# A nanobody meets UPF0102 protein A2763_04520

A phenylalanine on one strand of the target offered a binder two things at once: a ring to lean against and a backbone to hydrogen-bond with. Nearby lay a helix studded with arginines and a loop carrying acidic residues. The target was UPF0102 protein A2763_04520, from the Parcubacteria group, and the binder was a nanobody. All structures and binding effects described here were computed, not measured.

Target sequence: MRKNVGKGGEDIACQFLERKGYKIVERNYRQKWGEIDIIAEKEGTVRFVEVKTVSRENPSYRPEELIHTTKLRKVARTAALYMEGKQDNREFQIDAVTVVMNEVTRIARCKLFEQVLEDNL

Starting nanobody: QVQLVETGGGLVQPGGSLRLSCTASGFSISTKWMTWYRQAPGKQRELVAVITPSGSDTNYTDSVRGRFTISRDNTKNMVYLQMNSLKPEDTAVYYCNVLGKRSWGQGTQVTVSS

Predicted structure:
């Protein structure tokens, strides 16, 4: 059962993001059409952050391998609808954080992947 | 220079059809989620449609679902919006964009009136 590890991983991801200049706005946003783990702000943009807690580090992982394409589609639609519902005119992007957590020592390693939907204009 | 240029708008009677085009230059849309928005006079801009990079999945605001179809041609670097069964409430300036970006082009005017 990974519920405790996943919850701890999200807390660690938030602390990590704050060190990277993110301001956490909301966590665990849930609607019928989708979910967002973390909603944050950084330098005038809105960041929709997906957290993946893994039990073992794999340096060959790419964001697509860590977050399934079907989930990215749901997150992207949920993010767009969130911005529409708030009438928020800021630019936004989807980021991801991986957390590798040793449950015994409670040492965690985070990696940030910005713009997982690829390119900027 | 990065640009998105919307074309294909015009005056049409209720029940009519129009096809909007969005031409991208200065970057490739092939890996981008693309959107259409519209803004009616005196109202806020609203999301109309979204399409995945491959074109395999789409989503629409409720008021256009079943009447509008977003599509793309990545080889031509273009996005389209087919609008059928048009109603006066569809009158607006229509804009395309990359999902998440808020730099807007000129848009293309669609006017539905008898």
């Amino acid at each position: 059962m990974r519920k405790n590890v996943g919850k701890g991983g999200e807390d660690i991801a938030c602390q990590f993001l704050e060190r990277k200049g993110y301001k956490i706005v909301e966590r665990n946003y849930r609607q019928k059409w989708g979910e967002i783990d973390i909603i944050a702000e950084k330098e005038g943009t809105v960041r929709f952050v997906e957290v993946k807690t893994v039990s073992r580090e794999n340096p060959s992982y790419r964001p697509e391998e860590l977050i399934h394409t079907t989930k990215l589609r749901k997150v992207a639609r949920t993010a767009a609808l969130y911005m529409e519902g708030k009438q928020d005119n800021r630019e936004f992007q989807i980021d991801a954080v991986t957390v590798v957590m040793n449950e015994v020592t409670r040492i965690a390693r985070c990696k940030l992947f910005e713009q997982v939907l690829e390119d900027n204009l | 220079q990065v640009q998105l240029v919307e074309t294909g708008g015009g005056l049409v009677q209720p029940g009519g059809s129009l096809r909007l085009s969005c031409t991208a230059s200065g970057f490739s849309i092939s890996t981008k989620w693309m959107t259409w928005y519209r803004q009616a006079p005196g109202k806020q801009r609203e999301l109309v449609a979204v399409i995945t990079p491959s074109g395999s999945d789409t989503n629409y605001t409720d008021s256009v679902r079943g009447r509008f179809t977003i599509s793309r041609d990545n080889t031509k670097n273009m996005v389209y919006l087919q609008m059928n069964s048009l109603k006066p409430e569809d009158t607006a300036v229509y804009y395309c964009n990359v999902l998440g970006k808020r730099s807007w082009g000129q848009g293309t005017q669609v006017t539905v009136s008898s």

Residues are numbered sequentially along each chain, without an antibody numbering scheme. Each mutant was built on the running best, initially the starting nanobody, and compared with it.

## The strand and its charged surroundings

G100I: predicted binding deteriorated sharply versus the running best. Gly100, in the binder's CDR3 loop, had made a backbone-to-backbone hydrogen bond with target Phe92, and the mutant could not be placed reliably. Glycine allows close approaches and unusual backbone angles, which a branched isoleucine may have ruled out.

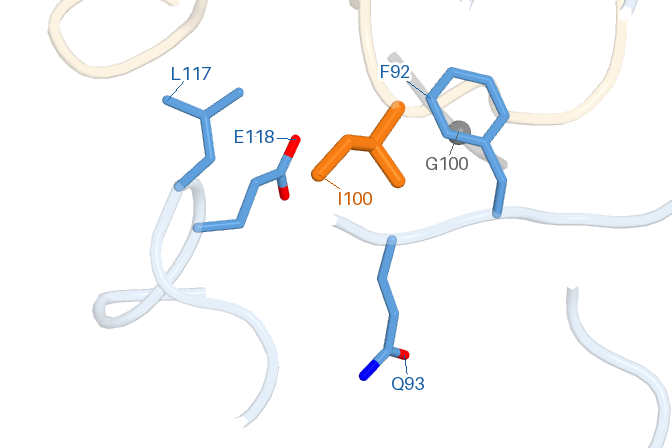
G100I, with the old side chain in gray, the new one in orange, and target Phe92, Gln93, Leu117 and Glu118 in blue. Only one of the repeated predictions is pictured each time, with dashes for its possible hydrogen bonds; the text goes by what most predictions agree on, which may be fewer bonds.

With K32Y in place, the binder was predicted to underperform the running best. Lys32 in CDR1 had rested against target Asp119, while tyrosine lay against neighbouring Glu118. Giving up a positive charge beside these acidic loop residues was the likely cost.

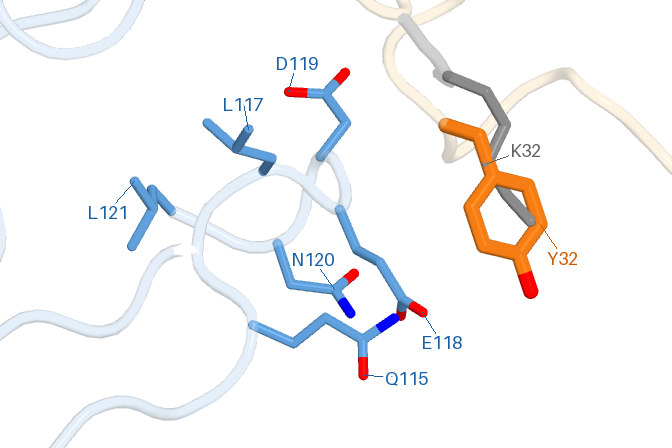
K32Y beside target Leu117, Glu118 and Asp119.

The N59D substitution enhanced computed affinity and was carried forward. Asn59 in CDR2 had leaned on Arg77 of the target helix. Aspartate, nearly the same shape but negatively charged, kept that contact and added a salt bridge to the arginine, which plausibly explained the gain.

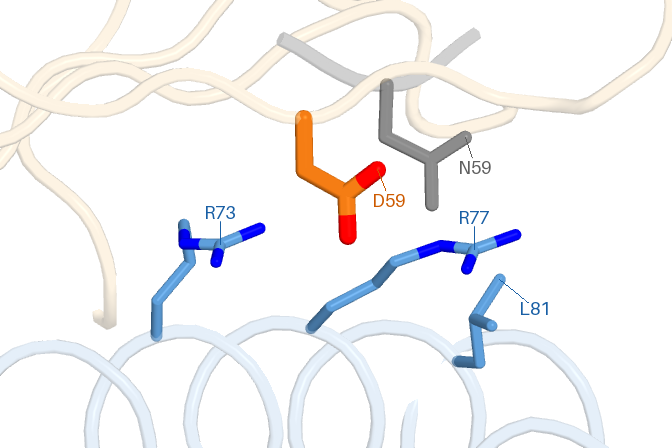
N59D with target Arg73, Arg77 and Leu81.

## CDR3 along the strand, CDR1 at the rim

With G100H and R102Y, the binder's modelled hold on the target loosened greatly. Binder Gly100 had paired with target Phe92, while binder Arg102 had hydrogen-bonded to the backbone of target Asp88 and stretched along Asn89, Arg90 and Glu91. No trustworthy arrangement emerged for the mutant, and the effects of the two rings could not be separated.

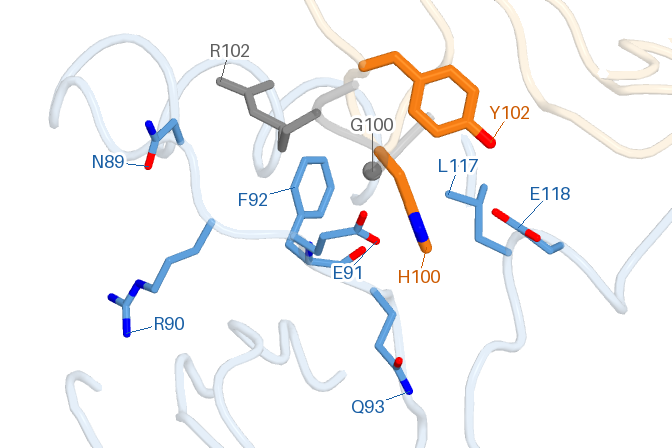
G100H and R102Y near target Asn89, Arg90, Glu91 and Phe92.

After T31R and R102L, the binder showed a predicted loss in affinity. Its Thr31 had only grazed the target's acidic loop, whereas arginine reached target Leu121. Leu102 stayed against target Asn89 and Arg90 but lost the Asp88 hydrogen bond and the contact with Glu91, which binder Lys101 now leaned on. Leucine may have suited this polar stretch poorly, though either mutation could have been responsible.

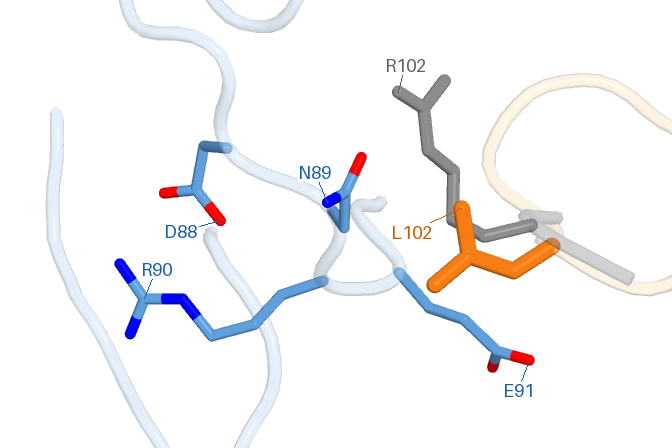
R102L with target Asp88, Asn89, Arg90 and Glu91.

T31G and G100M: computed binding fell far below the running best. Binder Thr31 had made only glancing contacts, while Gly100 had supplied the backbone bond to target Phe92. The mutant had no dependable bound structure. Given G100I, the loss of Gly100 was the stronger suspect.

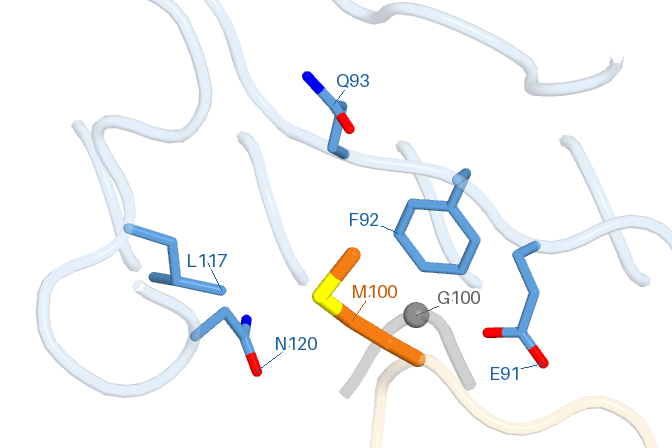
G100M near target Glu91, Phe92, Gln93 and Leu117.

With G100Y and R102H in place, the binder was predicted to underperform by a wide margin. Its Tyr100 kept the backbone bond to target Phe92, pressed against that residue and hydrogen-bonded to target Glu118. His102 touched target Met83, Asn89 and Phe92 but lacked arginine's bond to Asp88. Elsewhere, binder Gln44 and Asp59 lost their packing against target Gln87 and Arg77, respectively. The new local contacts may have come at the expense of the overall fit.

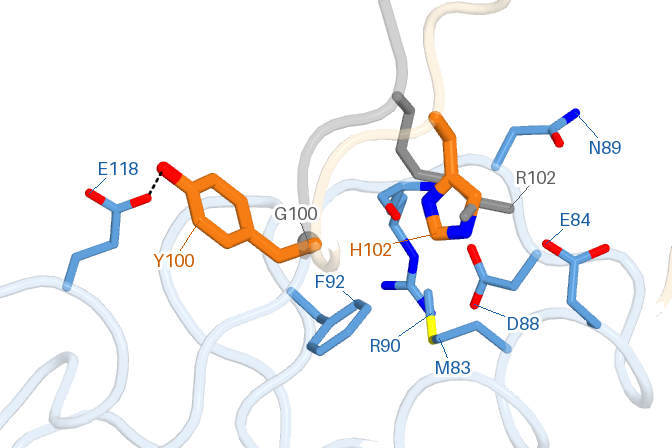
G100Y and R102H with target Met83, Asn89, Phe92 and Glu118.

## The hydrophobic patch between helix and strand

The L99G substitution greatly reduced predicted affinity. Leu99 in CDR3 had bridged target Ala76 on the helix and Phe92 on the strand. With glycine, the binder's placement became uncertain, probably because nothing remained to cover that nonpolar surface.

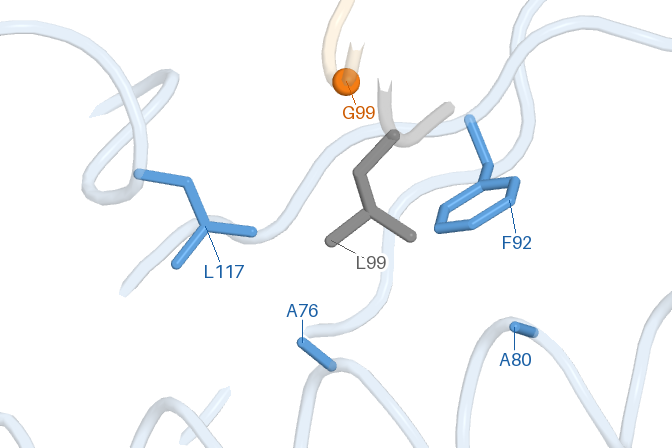
L99G laid onto the earlier design's pose, with target Ala76, Ala80, Phe92 and Leu117.

With L99R, the computed hold loosened severely. No reliable structure showed what replaced leucine's contacts with target Ala76 and Phe92. Arginine had ample length, but burying a charge among nonpolar groups is costly, so size alone was apparently not enough.

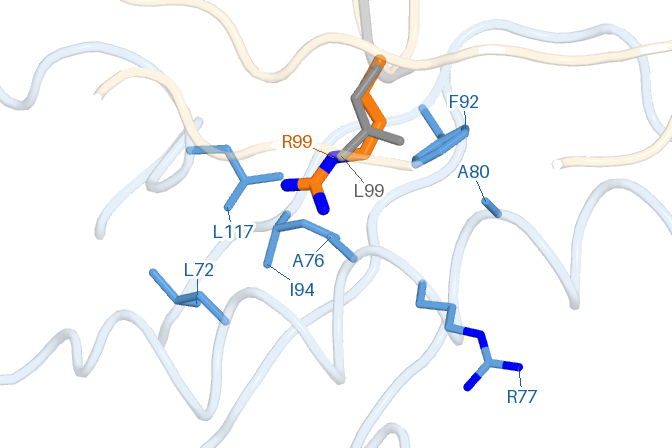
L99R laid onto the earlier design's pose, with target Ala76, Phe92 and Ile94.

After L99W and K101D, the binder showed a large predicted loss in affinity, and its position on the target was unresolved. Tryptophan may have been too bulky for leucine's place against target Ala76 and Phe92. Meanwhile, binder Lys101 had formed a salt bridge with target Glu91, which aspartate would be expected to repel. Either could have done the damage.

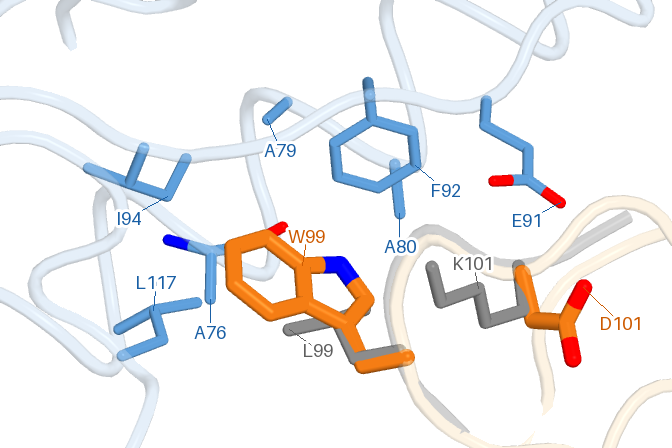
L99W and K101D laid onto the earlier design's pose, with target Ala76, Glu91 and Phe92.

## CDR2 and the hydrophobic patch

P53S: predicted binding improved over the running best, and the serine was kept. Neither residue at this CDR2 position made a lasting contact with the target, so the contacts did not explain the result. Removing proline's rigid ring may have let the loop settle differently.

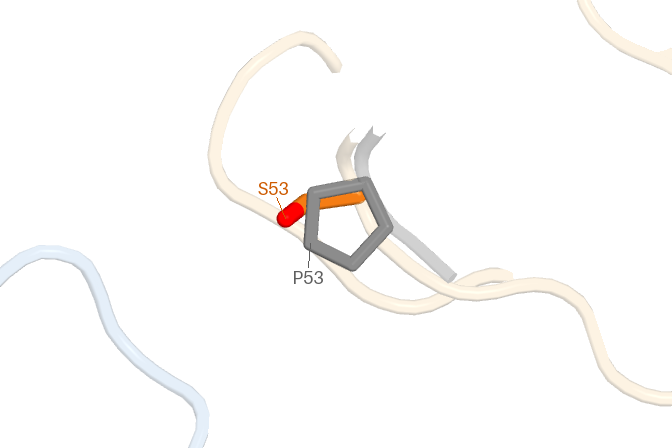
P53S, with no target residue close enough to be drawn.

With T52V and L99F in place, the binder was predicted to outperform the running best, and both mutations were carried forward. Its Val52 only brushed target Thr69, as threonine had. Phe99 retained target Ala76 and Phe92 and also reached Ile94 and Leu117. Binder Asp57 gained a salt bridge to target Arg73, and binder Arg102 met target Phe92. Fuller coverage of the nonpolar patch was an appealing explanation, although neither mutation was tested alone.

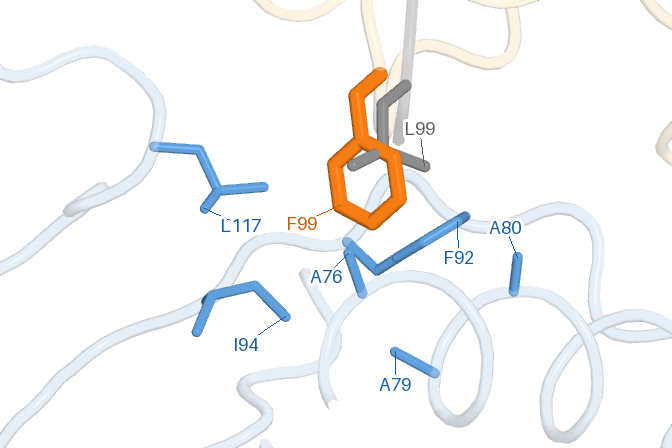
L99F among target Ala76, Phe92, Ile94 and Leu117.

## CDR1 between the helix and the acidic loop

The W33L substitution was roughly neutral for computed affinity, and tryptophan stayed. Binder Trp33 had touched target Thr69, Leu72, Arg73, Ala76 and Leu117, and hydrogen-bonded to the Leu117 backbone. Leucine kept only the packing against Leu117, and salt bridges to target Glu118 and Arg73 vanished elsewhere. New contacts, including binder Leu47 against target Ala80, may have compensated.

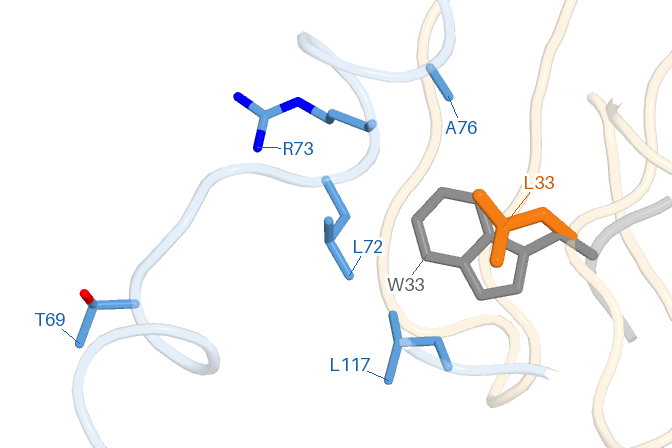
W33L with target Thr69, Leu72, Arg73, Ala76 and Leu117.

With W33D, the modelled hold loosened dramatically. Aspartate likewise retained only target Leu117 from tryptophan's partners, though it hydrogen-bonded to the Glu118 backbone. The same salt bridges disappeared, and target Glu84 traded its bond to the backbone of binder Leu47 for a salt bridge with binder Arg102. Since leucine had been tolerated, the likelier problem was a negative charge on a partly nonpolar surface beside an acidic loop.

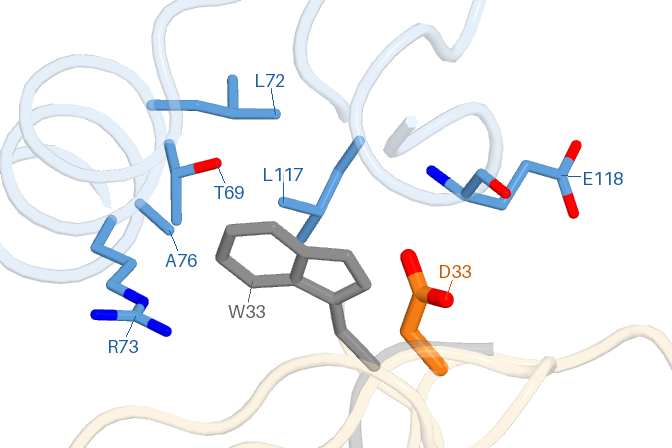
W33D with target Leu72, Arg73, Leu117 and Glu118.

After T31Y, the binder showed approximate parity in predicted affinity, so threonine remained. Both side chains merely skimmed the target loop around Leu117 and Glu118, and the larger ring seemed to find nothing to settle against.

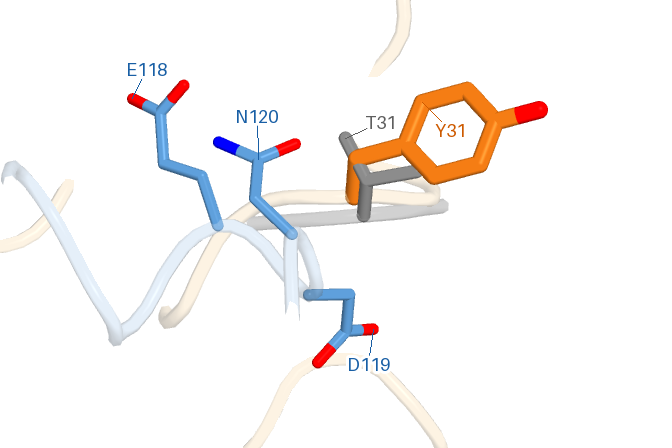
T31Y beside target Glu118, Asp119 and Asn120.

## Across the three CDRs

V52A and R102Q: computed binding improved, and this mutant became the running best. Binder Ala52 gave up valine's faint contact with target Thr69. Gln102 still lay along target Asn89, Arg90 and Glu91, but left Phe92 and hydrogen-bonded to the backbone of Arg90 instead of Asp88. On the helix, binder Asp57 and Asp59 lost interactions with target Arg73, while Asp59 and the backbone of binder Tyr60 engaged target Arg77. A neutral amide may have suited the polar loop, but the gain could only be credited to the pair.

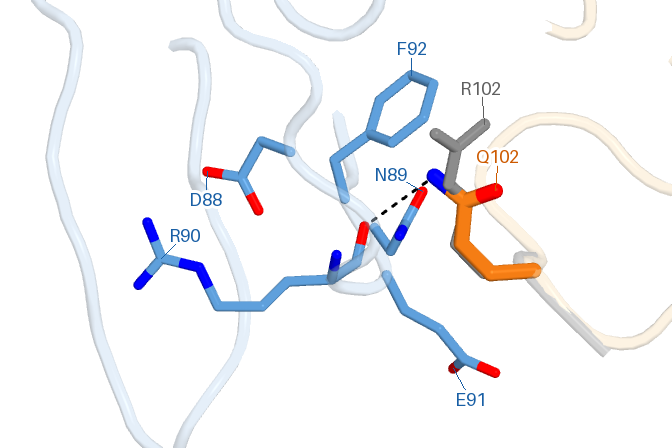
R102Q along target Asp88, Asn89, Arg90, Glu91 and Phe92.

With S53P and F99L in place, the binder was predicted to fall short of the running best. Both mutations restored starting residues. Binder Ser53 had by now acquired a hydrogen bond to target Asp119, which proline lost, and Leu99 did not reach target Ile94 or Leu117. Gains elsewhere, including a salt bridge from binder Asp59 to target Arg77, apparently could not make up the difference.

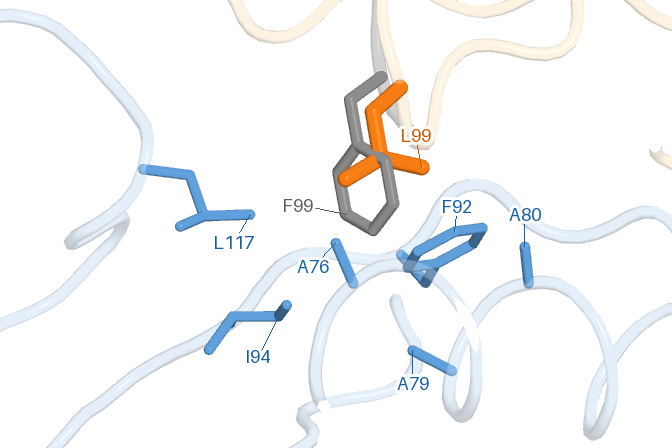
F99L among target Ala76, Phe92, Ile94 and Leu117.

The T31K substitution left predicted affinity about the same and was not kept. Lysine rested on target Asp119, as threonine did in the running best, and formed no salt bridge despite the opposite charges.

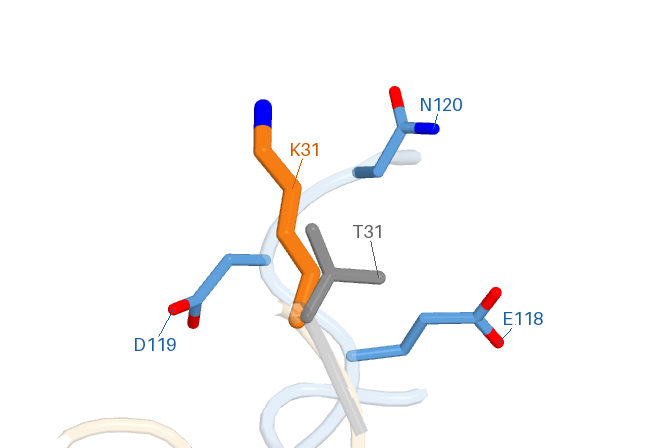
T31K beside target Glu118, Asp119 and Asn120.

With T58V, the computed hold was essentially unchanged, and the running best stood. Both residues at this CDR2 position only grazed target Arg73, so exchanging a hydroxyl for a methyl seemed to matter little, even though binder Asp57 lost its contact with that arginine.

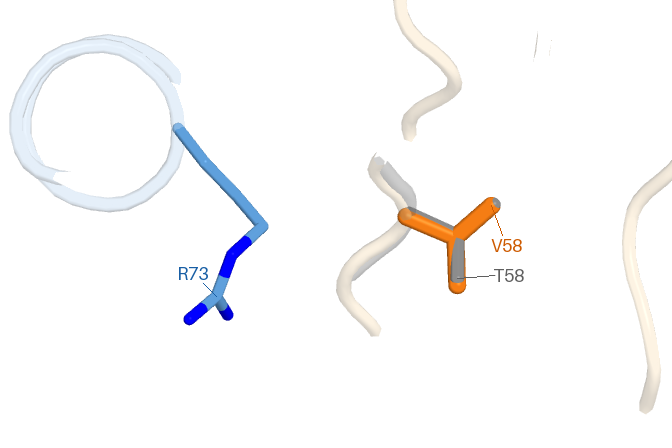
T58V next to target Arg73.

## What this target wants from a binder

The overall best was the design reached with V52A and R102Q. Relative to the start it carried T52A, P53S, N59D, L99F and R102Q, and it was predicted to bind far better, with a confidently modelled interface.

Final nanobody: QVQLVETGGGLVQPGGSLRLSCTASGFSISTKWMTWYRQAPGKQRELVAVIASSGSDTDYTDSVRGRFTISRDNTKNMVYLQMNSLKPEDTAVYYCNVFGKQSWGQGTQVTVSS

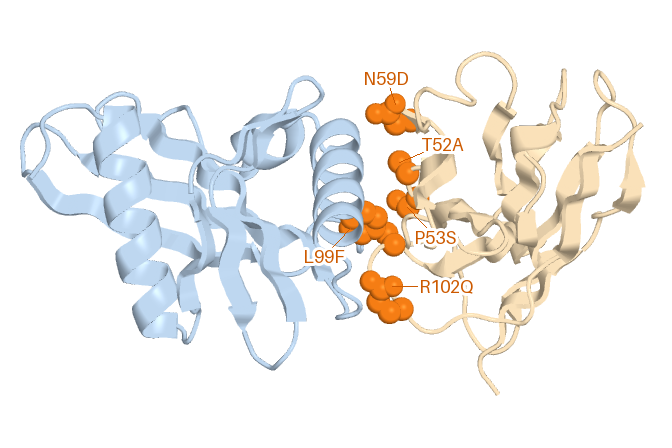
The final complex, with the target in pale blue, the binder in pale orange and the side chains that differ from the start as orange spheres.

In CDR3, the predictions favored phenylalanine at position 99, covering target Ala76, Phe92, Ile94 and Leu117, and glycine at 100, pairing with the Phe92 backbone. The best design completed this stretch with Lys101 opposite target Glu91 and a hydrogen-bonding glutamine at 102. Support for binder Phe99, Gln102 and Ala52 came only from paired mutations.

Around that core, they favored complementary charges: binder Lys32 by target Glu118 and Asp119, and binder Asp59 by the helix arginines. Binder position 33 did best with a hydrophobic residue, either tryptophan or leucine, and 53 preferred serine to proline. The framework also took part, with Gln44 and Leu47 bonding to target Glu84, and Tyr60 and Asp62 to target Arg77. Single mutations at binder positions 31 and 58 made little predicted difference.

The predictions argued against bulky side chains at binder position 100, glycine or arginine at 99, aspartate at 33 and tyrosine at 32. Tryptophan at 99, aspartate at 101, and leucine or aromatic rings at 102 were also suspect, though each was seen only alongside another mutation.